Client: The target is pyridoxamine 5'-phosphate oxidase from Actinomycetota, with this sequence: MDPAPRSREARLADTRARLENDIDVWVATASSRGGAPGLVPLSFDWDGASILLATGRSTPAGRNLRETGDVRLALGGLRDVVMIDGSVVEAPLDSLPEERWDAYAVRTGWDPRAAGPDYAAYVVTPTVIQAWREYPEIADRTLMKDGRWLD

The starting design is a 77-residue minibinder: GIEEAIEEMYKELGLEEEEFAEKVAKAAKRFKSKKDRKKFLLALAQLLAGKARDARKDEEKRRHYIKLFKRVRALLK

A model of the two together, with the target as the first chain:
Amino acid sequence: MDPAPRSREARLADTRARLENDIDVWVATASSRGGAPGLVPLSFDWDGASILLATGRSTPAGRNLRETGDVRLALGGLRDVVMIDGSVVEAPLDSLPEERWDAYAVRTGWDPRAAGPDYAAYVVTPTVIQAWREYPEIADRTLMKDGRWLD
Amino acid sequence: GIEEAIEEMYKELGLEEEEFAEKVAKAAKRFKSKKDRKKFLLALAQLLAGKARDARKDEEKRRHYIKLFKRVRALLK
Repeated sequence: MDPAPRSREARLADTRARLENDIDVWVATASSRGGAPGLVPLSFDWDGASILLATGRSTPAGRNLRETGDVRLALGGLRDVVMIDGSVVEAPLDSLPEERWDAYAVRTGWDPRAAGPDYAAYVVTPTVIQAWREYPEIADRTLMKDGRWLD
Repeated sequence: GIEEAIEEMYKELGLEEEEFAEKVAKAAKRFKSKKDRKKFLLALAQLLAGKARDARKDEEKRRHYIKLFKRVRALLK
């Protein structure tokens, strides 16, 4: 039995709560040269506008993010889904404000500034966000389009 | 050493923000090398970041650890 769909107000609130409170996200990437998709978990921080990831530039995820400038993120669960499409910019760790990394550290429990010279920041600007719990929410699942919340 | 100083400060995580910061500053001054002082402060900040994450279901305790973390970060500047 499928539960009744949440109101859009509830879906927006629940999605924002995950962005504010979750600490890890699945990161799906594609190679600019083709091949199998990449999928890895990474820690993240959310500042209200962008999602901050950190990983090694020489990792497959780091390479894919840098070369394509695109990412899909999966947050939540398989029956409580949040999917995020975004554009991505790679940046040196020290190019971001210290308070951005402080927030990342207290949220995730680790600080990429100490991870070594291969690590870089990957700043994701969401463009599309879709969230749904079960079939009844699929038809109205889009909460952000063209980088703007649809409230 | 650094490990001993970290163990000392670990026992003091319950102190009020200002008293904690004073003890951290005193512990840091025992290192004559700026390199070792920085290593100590970074290690302590890392410990506090982990405490803040682990306290995610206890907002009062989490706020406390974040305050301590920020005080340690301020000593790095």

Where do they meet?

Consultant: Every effect on binding described here, like every structure, is computed rather than measured. Binder helices 3 and 4 lie against a target helix carrying A105 and V106, and against the following loop, which begins at G109. The target's charged E98, D102, D111 and R113 lie nearby.

Client: Binder A52, in helix 3, rests against target V106. What does A52V do?

Consultant: It is predicted to weaken binding greatly, so the start remains the working design. The mutant has no reliable bound position, probably because a branched valine needs more room than V106 leaves.

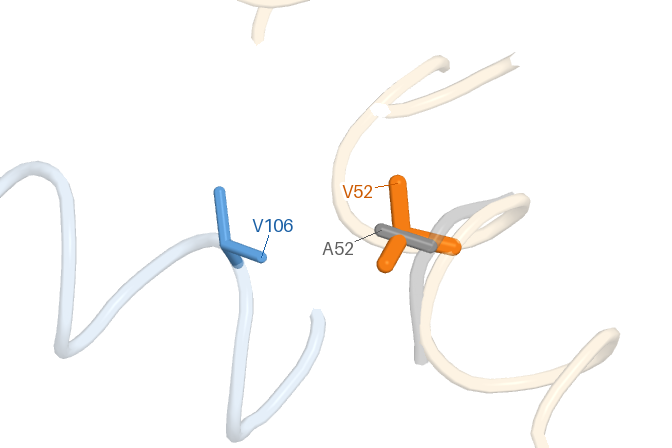
A52V beside target V106, with the old side chain gray, the new one orange and target residues blue. The close-ups each come from a single predicted structure, whose polar contacts are dashed; the text follows the consensus of the predictions, so the two can differ.

Client: Binder R73, in helix 4, sits near another positive charge, target R113. What about R73L?

Consultant: That is predicted to be very damaging and is dropped. No convincing complex forms. Leucine removes the possible repulsion, but a long, polar arginine may suit these charged surroundings much better.

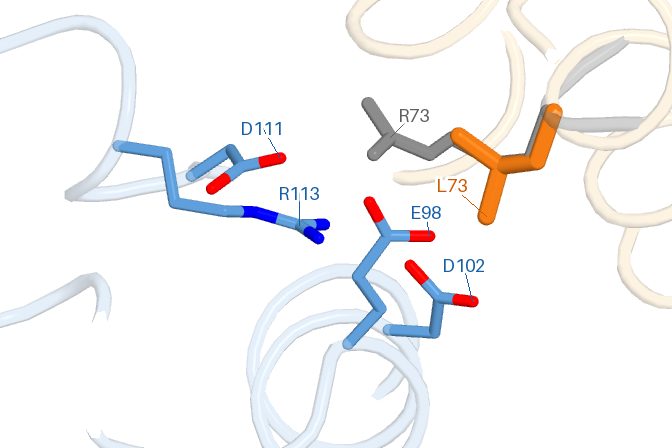
R73L laid onto the earlier design's pose, with target E98, D102, D111 and R113.

Client: And R63E, at a helix 4 position with no lasting target contact?

Consultant: It is predicted to improve binding and joins the working design. E63 makes no lasting contact either, so the contacts don't explain the gain. Reversing a charge might ease repulsion within this very positive binder helix.

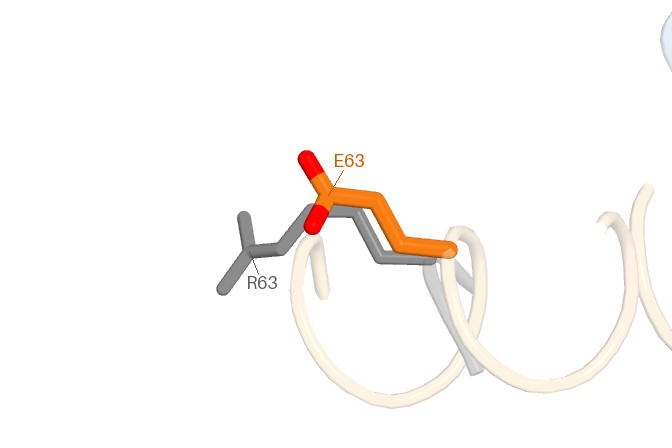
R63E, with no target residue close enough to draw.

Client: Binder Q46, in helix 3, hydrogen-bonds to the backbone of target G109 and leans on W110. How does Q46N fare?

Consultant: It is predicted to be tolerated, without a gain, so Q46 stays. The shorter amide only grazes target G109, W110 and D111, and binder K77 loses its salt bridge to target E98. Those interactions seem dispensable here.

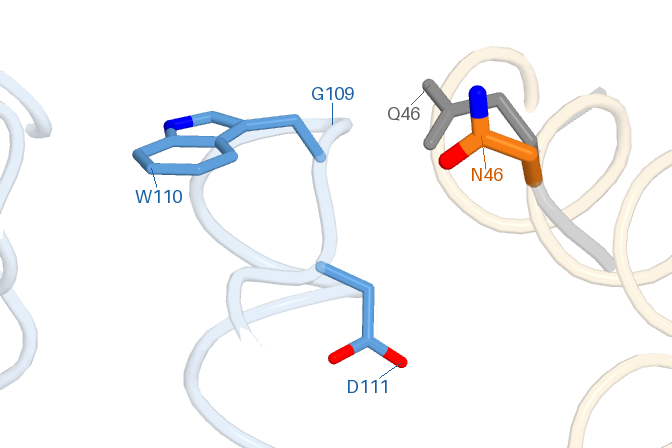
Q46N with target G109, W110 and D111.

Client: Binder A49, in helix 3, nestles against target A105 and G109. What happens with A49G?

Consultant: The swap is expected to hurt badly, and alanine is kept. The mutant cannot be placed on the target with confidence. Glycine removes the contacting methyl group and favors a helix less, and either could matter.

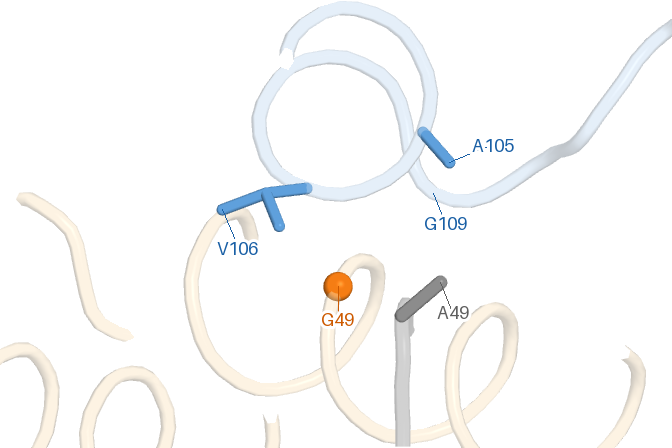
A49G with target A105, V106 and G109.

Client: What about I66W, where binder helix 4 touches target V106?

Consultant: It is predicted to impair binding severely and is set aside. No dependable arrangement emerges, which suggests that the large indole ring cannot fit where isoleucine does.

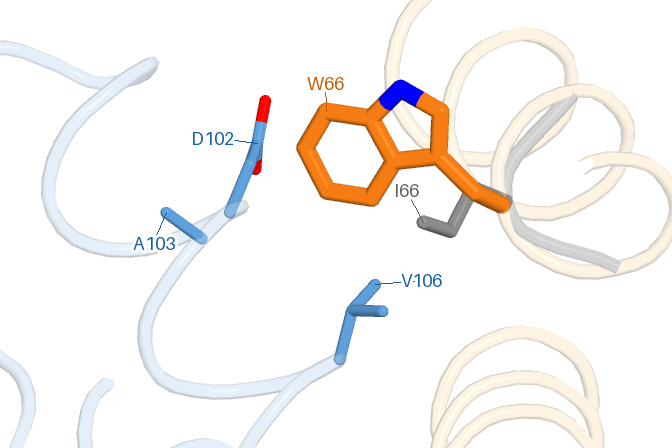
I66W with target D102, A103 and V106.

Client: Binder M9, in helix 1, has no regular contact with the target. What does M9I change?

Consultant: Binding is predicted to stay about the same, so M9 remains. I9 doesn't engage the target either. Elsewhere, binder R73 gains a salt bridge to target D102 while binder K77 loses its bridge to E98, possibly an even trade.

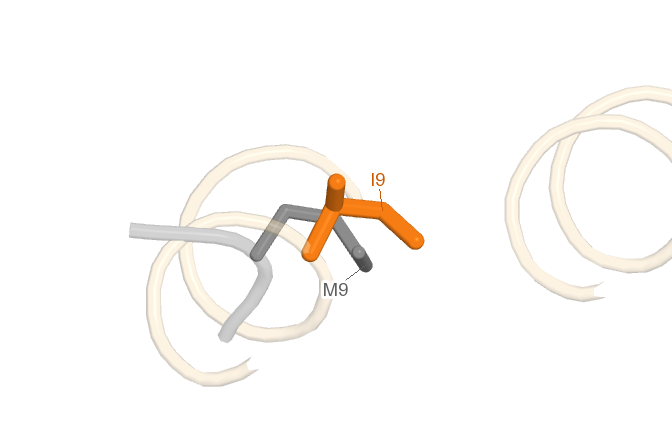
M9I, with no target residue near enough to show.

Client: Binder R53, in helix 3, lies against target I23, R107, T108 and G109. It hydrogen-bonds to the T108 backbone, and its own backbone bonds to that of V106. And R53Y?

Consultant: That is predicted to weaken binding sharply and is not kept. Tyrosine still meets I23, T108 and G109, but the R107 contact and the hydrogen bonds go, as does binder K77's bridge to target E98. A rigid ring may follow this surface less well than a flexible, positive chain.

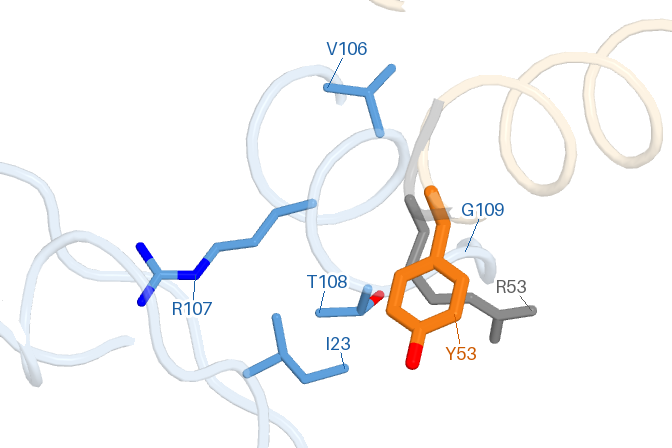
R53Y with target I23, V106, R107, T108 and G109.

Client: Binder Q46 still touches target G109 and W110. What about Q46A?

Consultant: It is expected to hurt, so the working design is unchanged. Alanine merely brushes G109, and binder K77's bridge to target E98 is lost. Asparagine gives up similar contacts at no predicted cost, so some polarity or reach beyond a methyl group probably matters.

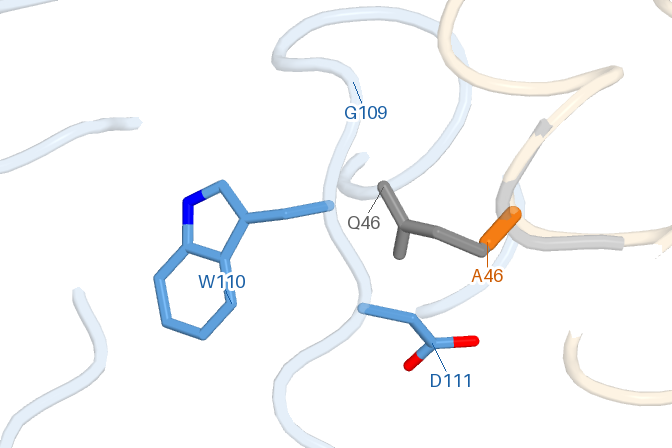
Q46A with target G109, W110 and D111.

Client: In the working design, binder R73 forms a salt bridge with target D111 and remains near R113. How does R73K do?

Consultant: It is predicted to be highly damaging, and arginine stays. The mutant finds no credible binding position. Since lysine keeps the charge, the site likely needs arginine's reach or its flat guanidinium group, which can donate hydrogen bonds in several directions.

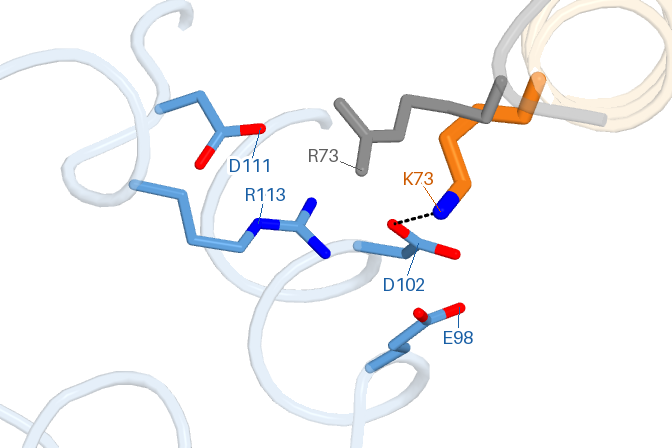
R73K with target E98, D102, D111 and R113.

Client: Binder L42, in helix 3, makes no persistent target contact. What does L42D do?

Consultant: It is predicted to strengthen binding and is carried forward with R63E. D42 meets target A114. Binder Q46 now rests on target D111 and binder R73 on target R113, while K77 loses its bridge to target E98. The binder may settle differently against the loop, perhaps helped by aspartate's attraction to R113, though no salt bridge appears between them.

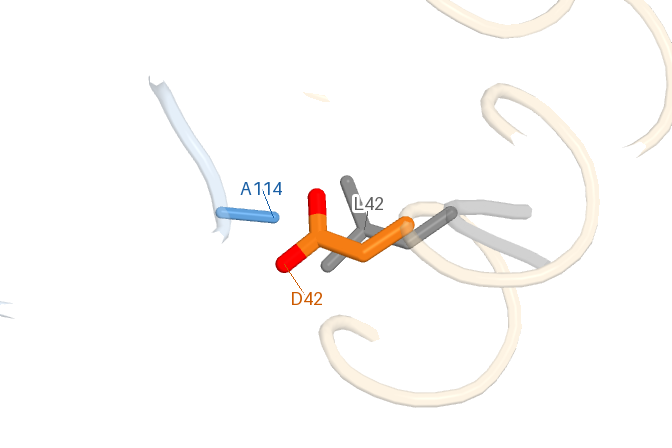
L42D with target A114.

Client: Back at binder A49, against target A105 and G109, what about A49P?

Consultant: Proline is predicted to impair binding greatly and is rejected. No well-defined complex results. Its ring likely disturbs helix 3, and together with glycine it suggests a need for a small side chain on a regular helix.

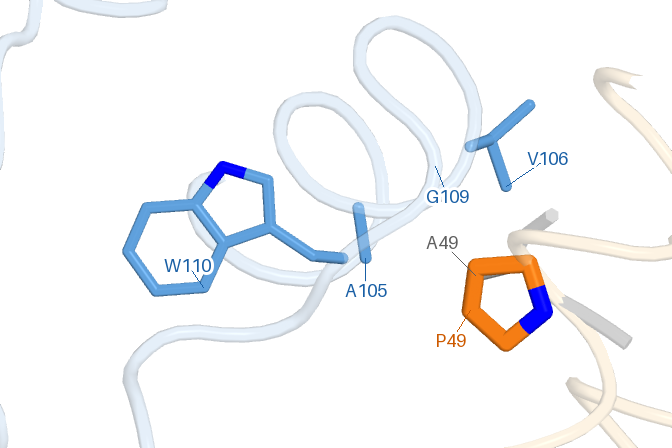
A49P with target A105, V106, G109 and W110.

Client: And I66M, at the binder isoleucine touching target V106?

Consultant: It is predicted to weaken binding, though less than tryptophan, so I66 stays. Methionine still reaches V106, and binder K77 gains a contact with target E98. Compact, branched isoleucine probably fits more snugly than this flexible chain.

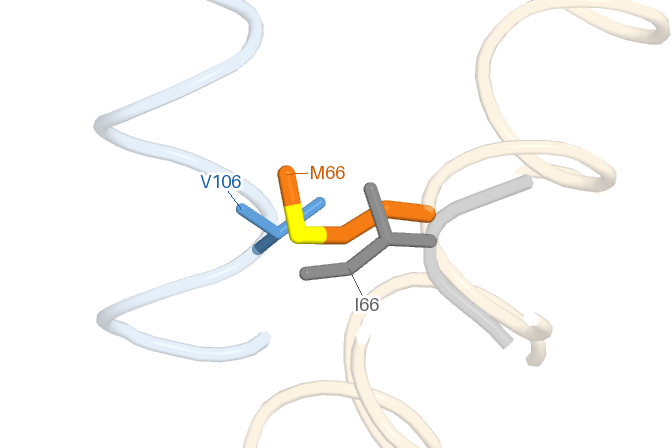
I66M with target V106.

Client: Binder D42 now sits against target A114. What happens with D42R?

Consultant: That is predicted to be damaging, and aspartate is retained. R42 has no stable target contact. Binder Q46 leaves target D111 and regains its hydrogen bond to the G109 backbone, while binder R73 stops resting on target R113. This reversal suggests that aspartate supports the newer arrangement along the loop.

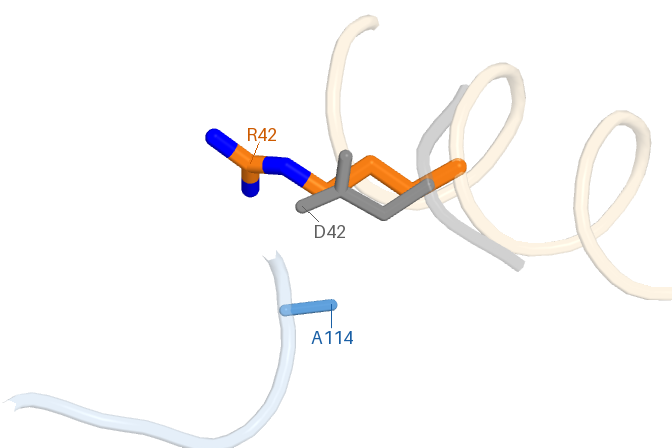
D42R with target A114.

Client: Binder F69, in helix 4, covers target D102, A105 and V106. How about F69W?

Consultant: It is expected to hurt severely and is dropped. The mutant's placement becomes uncertain, probably because the larger ring system crowds the target helix.

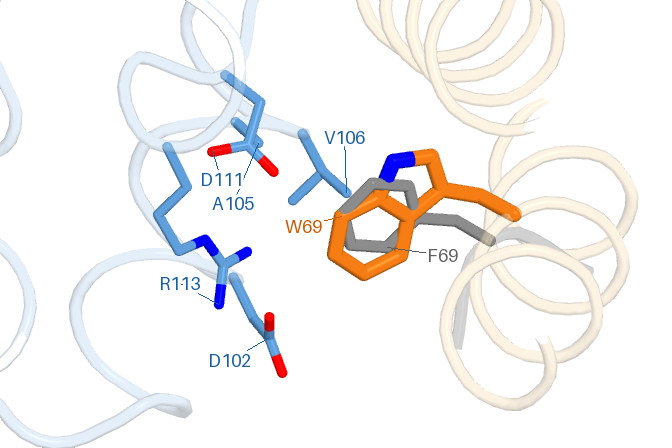
F69W with target D102, A105, V106, D111 and R113.

Client: What about R53K, where the binder's arginine contacts target I23 and the stretch from V106 to G109?

Consultant: It is predicted to be tolerated but brings no gain, so R53 stays. Lysine keeps I23, T108 and G109 without the hydrogen bonds or the R107 contact. Tyrosine has those same partners, so contacts alone don't explain the difference. Flexibility, positive charge or both probably count.

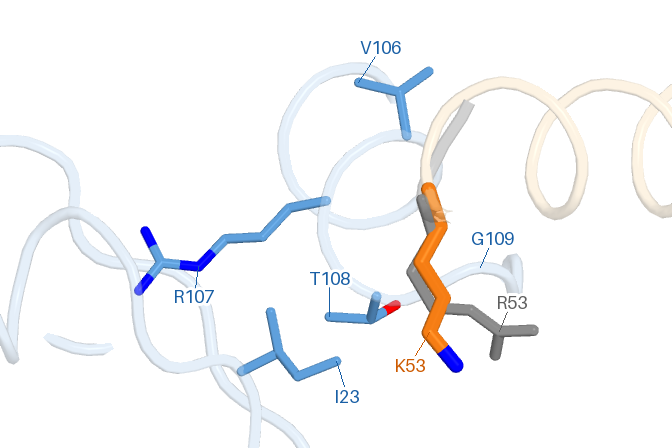
R53K with target I23, V106, R107, T108 and G109.

Client: And F69Y, on the binder ring lying against target D102, A105 and V106?

Consultant: It is predicted to impair binding, and phenylalanine remains. Tyrosine keeps those contacts, but binder R73 loses its contact with target R113 and a salt bridge it has to E98 in the working design. Binder K77 bridges to E98 instead. The added hydroxyl may unsettle the neighboring charged residues.

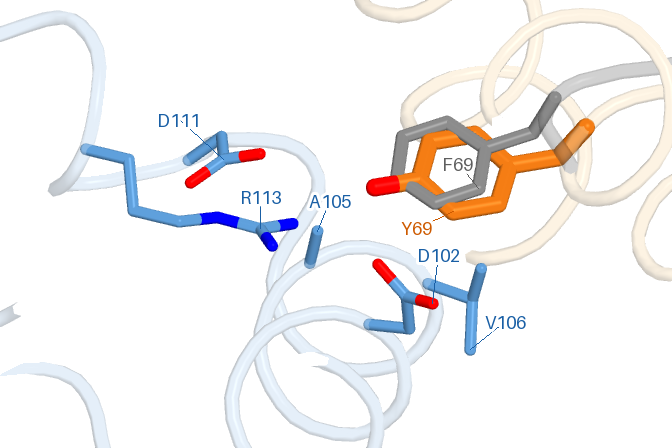
F69Y with target D102, A105, V106, D111 and R113.

Client: With D42 in place, binder Q46 rests on target D111. What does Q46N do here?

Consultant: It is predicted to be advantageous and enters the working design. N46 hydrogen-bonds to the backbone of D111. The same swap is neutral alongside L42, so D42 likely positions the shorter amide where it can make this bond.

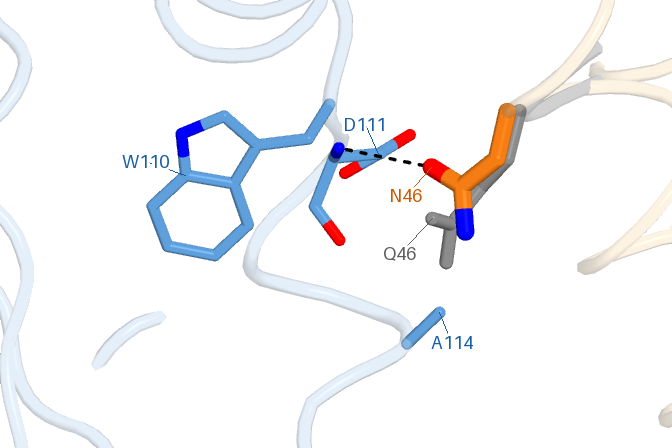
Q46N with target W110, D111 and A114.

Client: Which design comes out best overall?

Consultant: The one combining L42D, Q46N and R63E, which is predicted to bind far better than the start: GIEEAIEEMYKELGLEEEEFAEKVAKAAKRFKSKKDRKKFLDALANLLAGKARDARKDEEKREHYIKLFKRVRALLK

Its interface is modelled with confidence and also includes a hydrogen bond from binder loop residue R56 to the backbone of target N21.

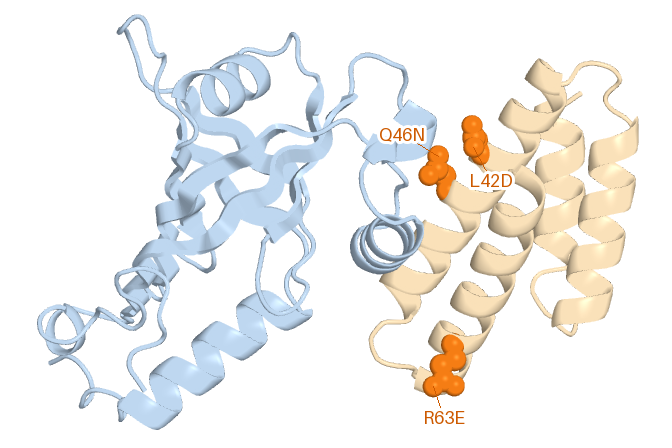
The whole final complex, with the target pale blue, the binder pale orange and side chains that differ from the start as orange spheres.

Client: So what does this target want from a binder?

Consultant: The predictions favor a close hydrophobic fit around target A105, V106 and G109, supplied by small alanines at binder positions 49 and 52, isoleucine at 66 and phenylalanine at 69. Position 73 favors arginine, facing target E98, D111 and R113, while 53 takes a long, flexible positive chain, either arginine or lysine. Along the target loop, aspartate at 42 works with asparagine at 46, and glutamate is favored at 63 despite having no lasting contact.

They argue against extra bulk at 52, 66 or 69, methionine at 66, and glycine or proline at 49. Around that core, they disfavor tyrosine at 53, alanine at 46, arginine at 42, and leucine or even lysine at 73.